User: The target is an AraC family ligand binding domain-containing protein from Pseudomonas aeruginosa.

Target sequence: MKRSVQTSAWPLPNQGVRFITPPRLRRALARHPLGQACYPLALGYYPEAHGHHMQRRAPDDHLLIYCRAGRGWLECADERVEVGGGDLLVLPKGLEHAYGADPQRPWSIYWGPARCAAPTSPPRSRAS

Starting minibinder: MKTVINYLEEEMKNPGYRRIITAYGEIMASMGGNKTEEELGESFQAMLEREFPDIDIAELMKQ

Folding the sequences together gives this model.
Amino acid sequence: MKRSVQTSAWPLPNQGVRFITPPRLRRALARHPLGQACYPLALGYYPEAHGHHMQRRAPDDHLLIYCRAGRGWLECADERVEVGGGDLLVLPKGLEHAYGADPQRPWSIYWGPARCAAPTSPPRSRAS
Amino acid sequence: MKTVINYLEEEMKNPGYRRIITAYGEIMASMGGNKTEEELGESFQAMLEREFPDIDIAELMKQ
Repeated sequence: MKRSVQTSAWPLPNQGVRFITPPRLRRALARHPLGQACYPLALGYYPEAHGHHMQRRAPDDHLLIYCRAGRGWLECADERVEVGGGDLLVLPKGLEHAYGADPQRPWSIYWGPARCAAPTSPPRSRAS
Repeated sequence: MKTVINYLEEEMKNPGYRRIITAYGEIMASMGGNKTEEELGESFQAMLEREFPDIDIAELMKQ
């Protein structure tokens, strides 16, 4: 069972780049009054990410994914959603999800996880 | 064509969450493709400096 799998655990694709906060910076952000609510952990860019997919059962961070181009999919809250250029996904800590690139037109994405010191709300479905 | 798919609706009521989520969205949407690791780090550093102006982000990024 894949619990607490980090989105950065996917092997770095060709032409992919990512920047992970250094430990001293992370500690400073986590201790800062504004950072206790929420602080960024990383930023990554995966162009045309063939075969990219992740399944996260109990994510310990909030995750943003911005689809620049191509297509992908998201499975969350018993729904499947197609993702295309210009779409922003905001996925909460604790909510089980899976996402990945379309096999024919794989997405090019930016992504960024964020952590908070305070507890988050329970997982919920997409707003109706 | 920009669409937001947001499962963080309740947390967005917290200004601290909203700040960081909004900042990420803005820099991700403004960046083009073909970024080097250095360029990505510069964009990330600029975001952190805006959101945490009293932390010496540049110094801590060197660590």

All structures and binding effects here are model predictions, not experimental findings.

Will the target be bound less tightly after the binder mutations Arg19Leu and Phe44Tyr?

Advisor: Yes, less tightly, the model predicts. Leu19 settles against target Leu34, which arginine only grazes. Tyr44 keeps most of phenylalanine's packing and adds hydrogen bonds to target Thr21 and nearby backbone, but binder Tyr24 loses one. The new bonds may not repay the cost of burying a hydroxyl.

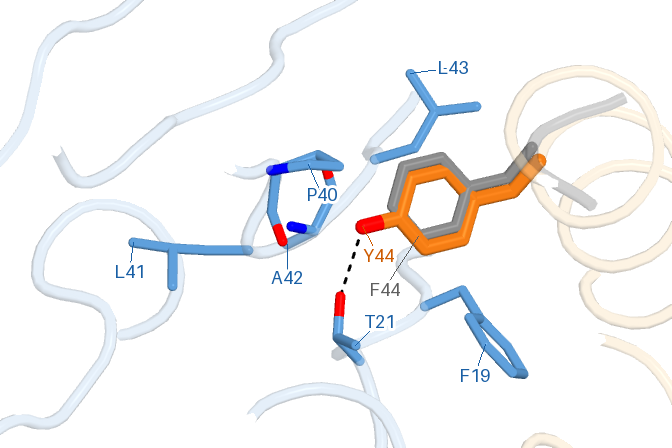
Phe44Tyr, with the old side chain gray, the new one orange, and target residues including Phe19, Thr21 and Pro40 blue. In every panel, a dashed line is a polar contact in that particular model; the description keeps to bonds found in a majority of the models.

User: Met28Gln with Phe52Lys: good or bad idea for binding?

Advisor: Bad idea; predicted binding drops sharply. Met28 lies among target Leu43, Leu64, Tyr66, Tyr110 and Trp111, while Phe52 covers target Leu29, His32 and Leu34. Polar replacements probably suit these largely hydrophobic patches poorly, though the candidate cannot be placed reliably enough to read its contacts.

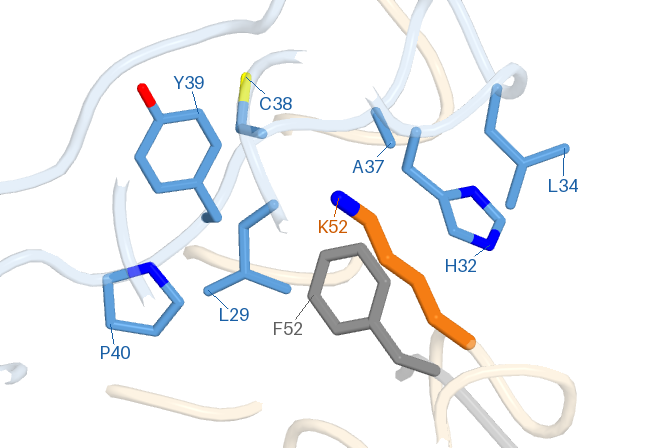
Phe52Lys near target Leu29, His32 and Leu34.

User: Say what Val4Met and Glu37Gly do to the interaction.

Advisor: Nothing notable; the modelled interaction holds. Strand residue 4 shifts from target Leu88 to Val90, and helix residue 37 nearly lets go of target Val17. Neither original contact seems essential, and the start remains the running best.

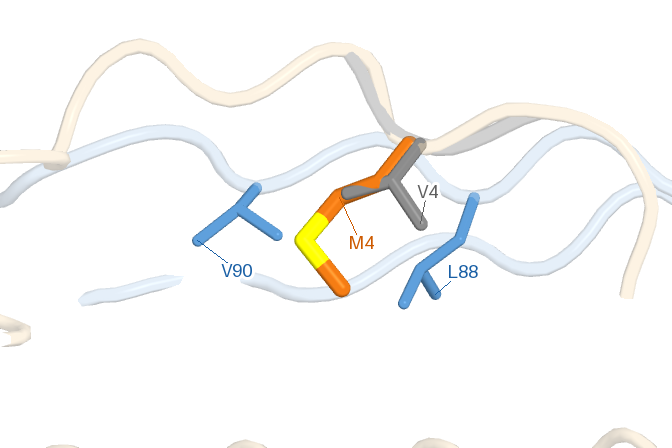
Val4Met beside target Leu88 and Val90.

User: What's the binding outcome of Gly33Trp and Leu48Lys?

Advisor: A large predicted reduction, with no dependable bound arrangement. Leu48, in the third helix, rests on target Leu29 and Pro40, where lysine could bury a charge. Loop residue Gly33 skims target Tyr45, Arg68 and Tyr110, where tryptophan may not fit.

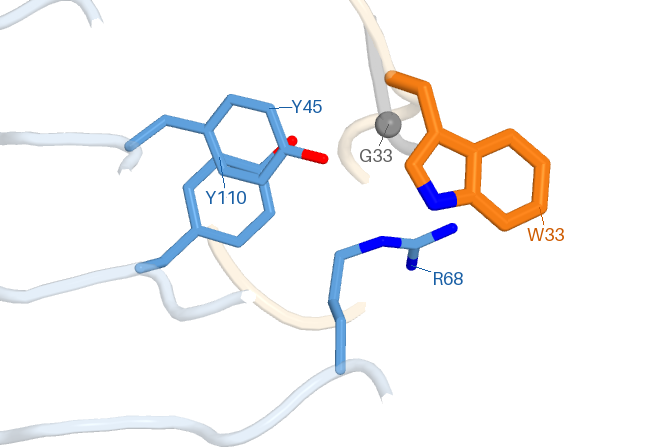
Gly33Trp near target Tyr45, Arg68 and Tyr110.

User: Following Tyr17Asn and Gly33Ala, how does the binder compare with the running best?

Advisor: It is predicted to bind comparably. Residue 17, in the second helix, loses its packing against target Cys116, and Ala33 stays marginal, like glycine. Both positions appear to tolerate these mutations.

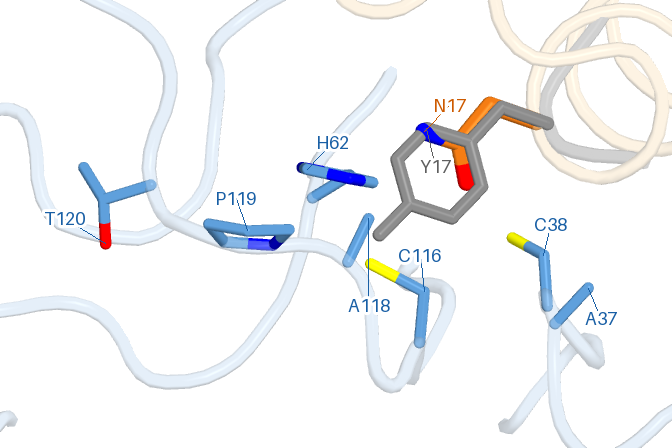
Tyr17Asn near target Cys38, His62 and Cys116.

User: Will the target be bound less tightly after Tyr7Phe and Gln63Lys?

Advisor: No, about equally tightly in the model. Of loop residue Tyr7's many contacts, phenylalanine keeps only target Pro92, and terminal residue 63 loses its hydrogen bond to target Arg24. The contacts don't explain why this costs so little.

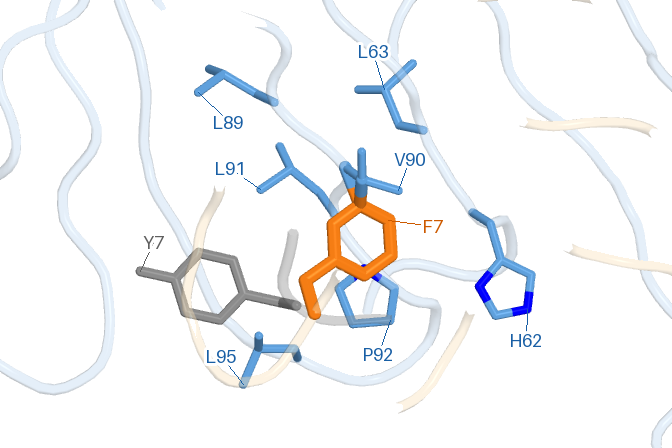
Tyr7Phe beside target Val90, Pro92 and Leu95.

User: Phe52Asn with Asp54Tyr: good or bad idea?

Advisor: Bad idea; computed binding drops. Asn52 retains only target Leu29 from the patch phenylalanine covers. Tyr54, in the same loop, stays on target His32 and reaches Leu34, apparently without making up for the missing ring.

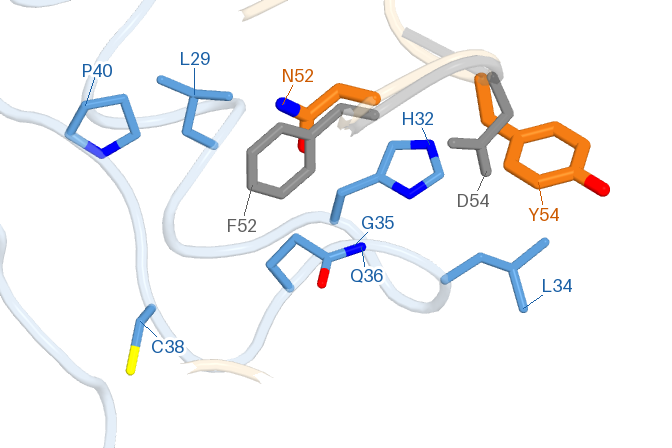
Phe52Asn and Asp54Tyr with target Leu29, His32 and Leu34.

User: Say what Leu8Val and Arg19Ile do to the interaction.

Advisor: They are predicted to loosen it. Loop residue 8 keeps target Val90 and Pro92 but leaves His62, while Ile19 gains target Leu34. Binder Tyr24 also loses a hydrogen bond. These small shifts don't reveal which mutation is responsible.

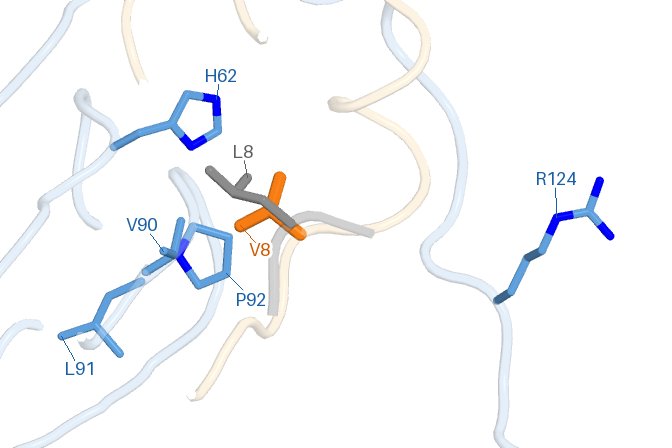
Leu8Val beside target His62, Val90 and Pro92.

User: What's the outcome of Tyr7Trp and Ile20Ser?

Advisor: A reduction in predicted binding. Trp7 keeps much of tyrosine's packing but loses the backbone bond to target Val90. Ser20, in the second helix, hydrogen-bonds to target Cys38's backbone but gives up isoleucine's hydrophobic contact with target Pro40. Either loss could matter.

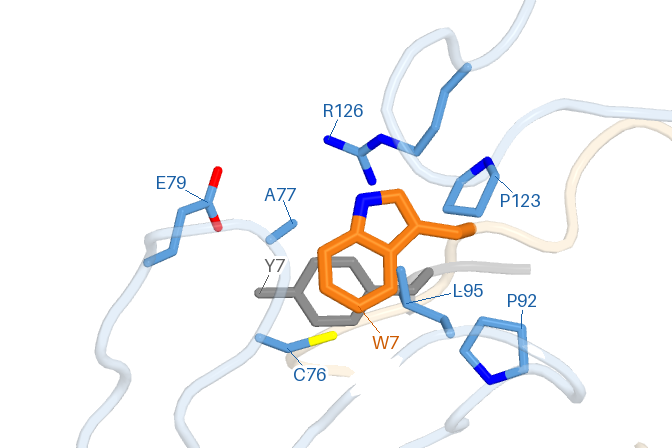
Tyr7Trp among target Cys76, Ala77, Pro92 and Leu95.

User: Following Met1Tyr and Leu40Asp, how does the candidate compare with the running best?

Advisor: It is expected to bind far worse. Tyr1 adds packing against target Tyr66 and Leu88, but Asp40, in the third helix, loses leucine's contacts with target Arg18, Leu43, Gly44 and Tyr110. A short, charged side chain in this mostly nonpolar site is the likelier problem.

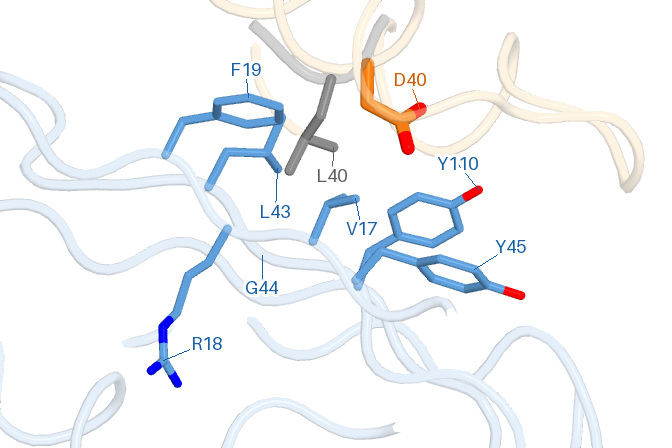
Leu40Asp with target Val17, Phe19, Leu43 and Tyr110.

User: Will the target be bound less tightly after Thr3Arg and Leu40Phe?

Advisor: No, more tightly by prediction, and this candidate becomes the running best. Arg3 replaces threonine's hydrogen bond to target Asp87 with a salt bridge and adds bonds to the target backbone at Glu82 and Gly86. Phe40 keeps leucine's contacts and reaches target Tyr45. Either mutation could supply the gain.

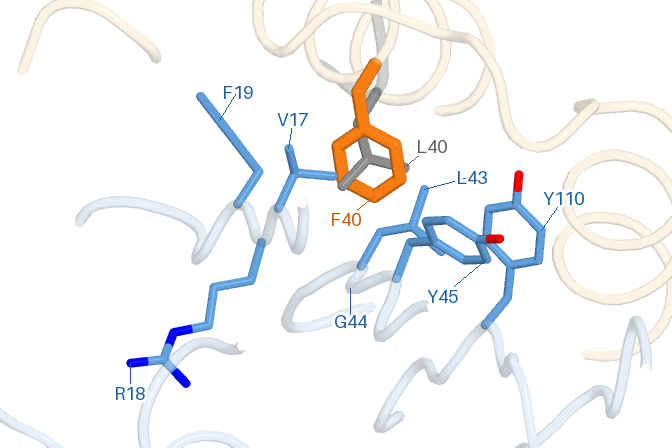
Leu40Phe among target Val17, Leu43, Tyr45 and Tyr110.

User: Tyr24His with Phe52Leu: good or bad idea?

Advisor: Bad idea; modelled binding falls steeply. Tyr24 reaches from the second helix to hydrogen-bond with the target backbone at Leu41, Ala42 and Pro113; the shorter histidine makes none of these bonds. Leu52 holds only target His32 and Leu34, losing Leu29 and Pro40 among others. Two anchors probably weaken together.

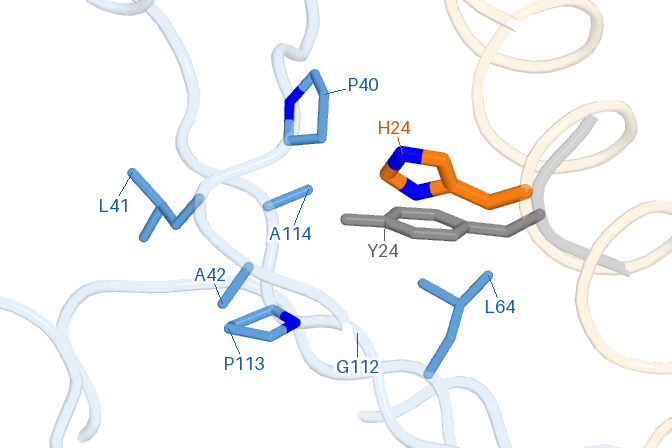
Tyr24His near target Pro40, Leu41, Ala42 and Pro113.

User: Say what Phe40Asp and Ile57Ala do to the interaction.

Advisor: They loosen it in the model. Asp40 trades phenylalanine's whole site for target Phe19, whereas residue 57, in the last helix, is peripheral either way. This again suggests aspartate is a poor fit at binder position 40.

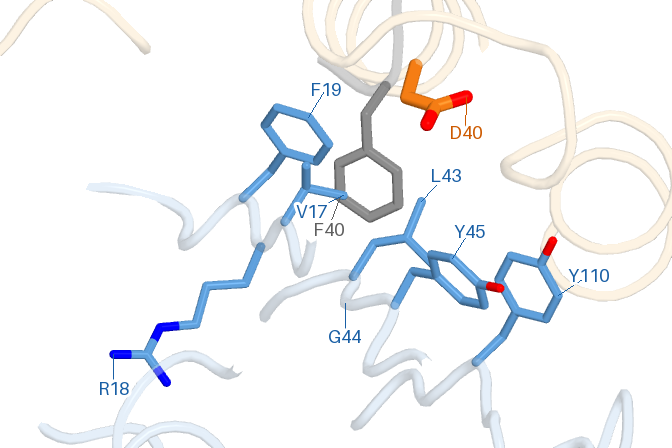
Phe40Asp with target Phe19, Leu43 and Tyr110.

User: What's the binding outcome of Leu8Ala and Lys35Pro?

Advisor: A predicted improvement, so both join the running best. Ala8 keeps only target Pro92, leaving His62 and Val90. Lys35 has no lasting contact, but Pro35 nestles against target Tyr45 and Tyr110 and may stiffen its loop. That is a plausible source of the gain, though proline is not tested alone.

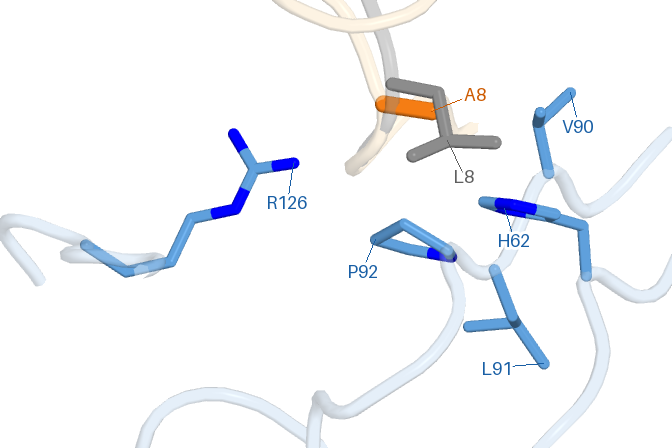
Leu8Ala near target His62, Val90 and Pro92.

User: Following Glu11Ala and Phe40Leu, how does the binder compare with the running best?

Advisor: Its computed binding is comparable, so neither is kept. Residue 11, in the first helix, leaves target Pro92. Leu40 gives up target Gly44 and Tyr45 but holds Val17, Arg18, Leu43 and Tyr110, so an aromatic ring seems optional there.

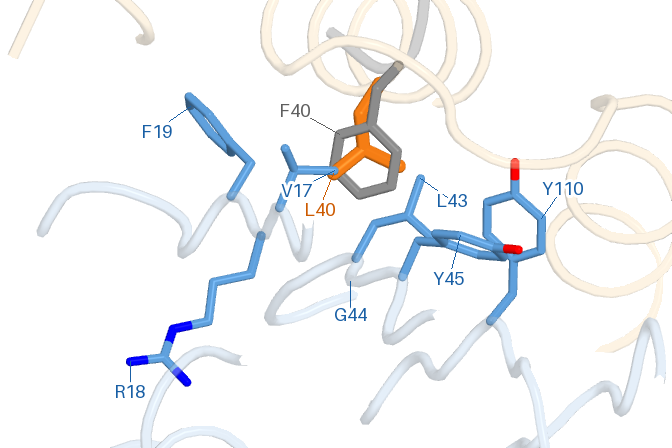
Phe40Leu among target Val17, Leu43, Tyr45 and Tyr110.

User: Will the target be bound less tightly after Ala8Tyr and Met61Trp?

Advisor: Yes, much less tightly, the model predicts. Tyr8 adds target His62, and Trp61, in the last helix, extends beyond target Phe19 to Thr21, Pro22 and Leu25. The added contacts don't explain the drop; the bulky rings may strain the fit.

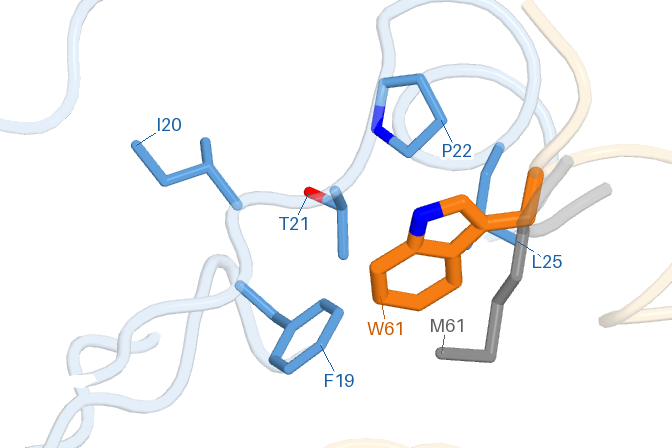
Met61Trp beside target Phe19, Thr21, Pro22 and Leu25.

User: Phe40Leu with Phe44Leu: good or bad idea?

Advisor: Good idea; predicted affinity rises, making this the running best. Leu40 loses only target Tyr45. Leu44 keeps target Phe19 and Pro40 but leaves Thr21, Ala42 and Leu43, while the binder's second helix gains contacts with target Cys38 and Leu34. Since Phe40Leu changes little alongside Glu11Ala, the smaller residue 44 may be what lets the helices settle better.

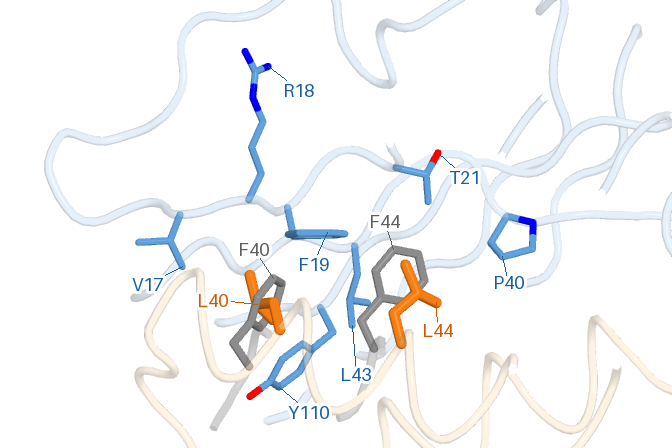
Phe40Leu and Phe44Leu with target Val17, Phe19, Pro40 and Leu43.

User: Say what Ile5Trp and Leu40Tyr do to the interaction.

Advisor: They are expected to loosen it. Trp5 keeps its strand pairing but swaps target Asp87 for Val81, and binder Arg3 loses its backbone bond to target Gly86. Tyr40 swaps target Arg18 for Tyr45. A crowded strand or a poorly accommodated hydroxyl could be responsible.

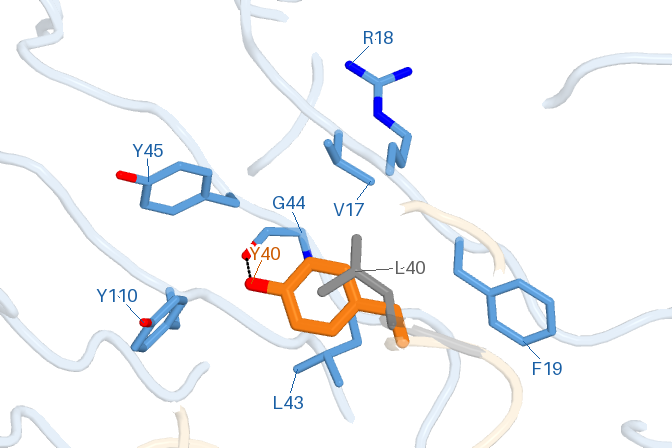
Leu40Tyr among target Arg18, Leu43, Tyr45 and Tyr110.

User: What's the outcome of Arg3Ser and Met61Ile?

Advisor: No meaningful shift in predicted binding, so the running best stands. Ser3 keeps the strand pairing and hydrogen-bonds to target Asp87, suggesting the salt bridge is dispensable. Ile61 covers target Phe19 and Leu25, as methionine does.

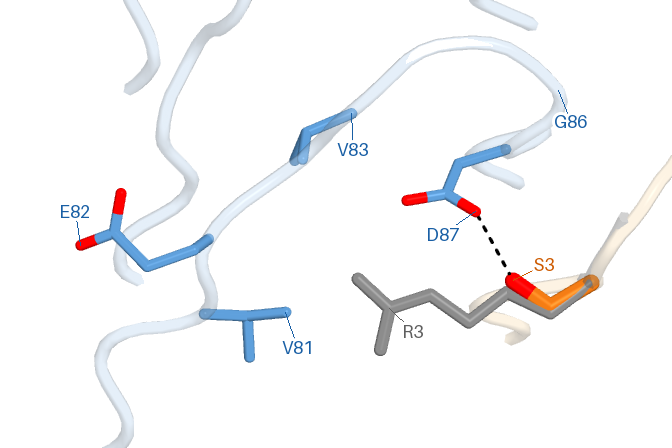
Arg3Ser near target Glu82, Gly86 and Asp87.

User: Which candidate is best overall?

Advisor: The one carrying Thr3Arg, Leu8Ala, Lys35Pro and Phe44Leu, with position 40 back at leucine. It is predicted to bind far better than the start, with a confidently modelled interface.

Its sequence: MKRVINYAEEEMKNPGYRRIITAYGEIMASMGGNPTEEELGESLQAMLEREFPDIDIAELMKQ

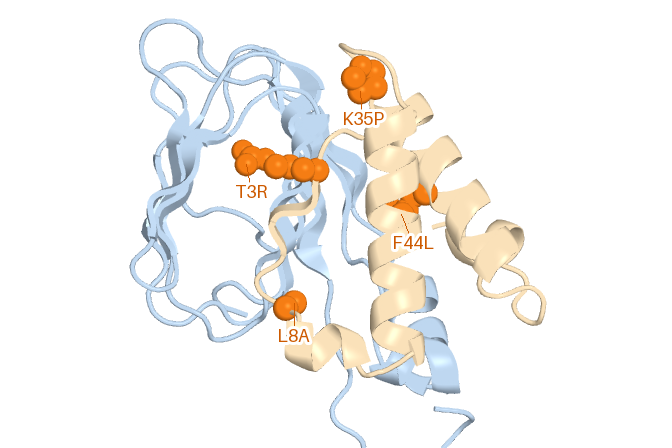
The final complex, with the target pale blue, the binder pale orange and side chains that differ from the start as orange spheres.

User: What does this target want from a binder?

Advisor: The predictions favor a short strand, binder residues 3 to 5, paired with the target backbone from Gly86 to Val90, with a polar side chain such as arginine or serine facing target Asp87.

Beside it, they favor mostly hydrophobic anchors: Tyr24 bonding to the target backbone, Met28 among target Leu64, Tyr66 and Trp111, Leu48 on target Leu29 and Pro40, and Phe52 across target Leu29, His32 and Leu34. Binder position 40 takes leucine or phenylalanine, position 44 does best with leucine, and Ala8 together with Pro35 suits the loops.

They disfavor charged or polar replacements at binder positions 28, 40, 48 and 52, histidine at 24, and extra bulk at 5, 8, 44 and 61, even where it adds contacts. Because every candidate pairs two mutations, these single-position preferences remain inferences.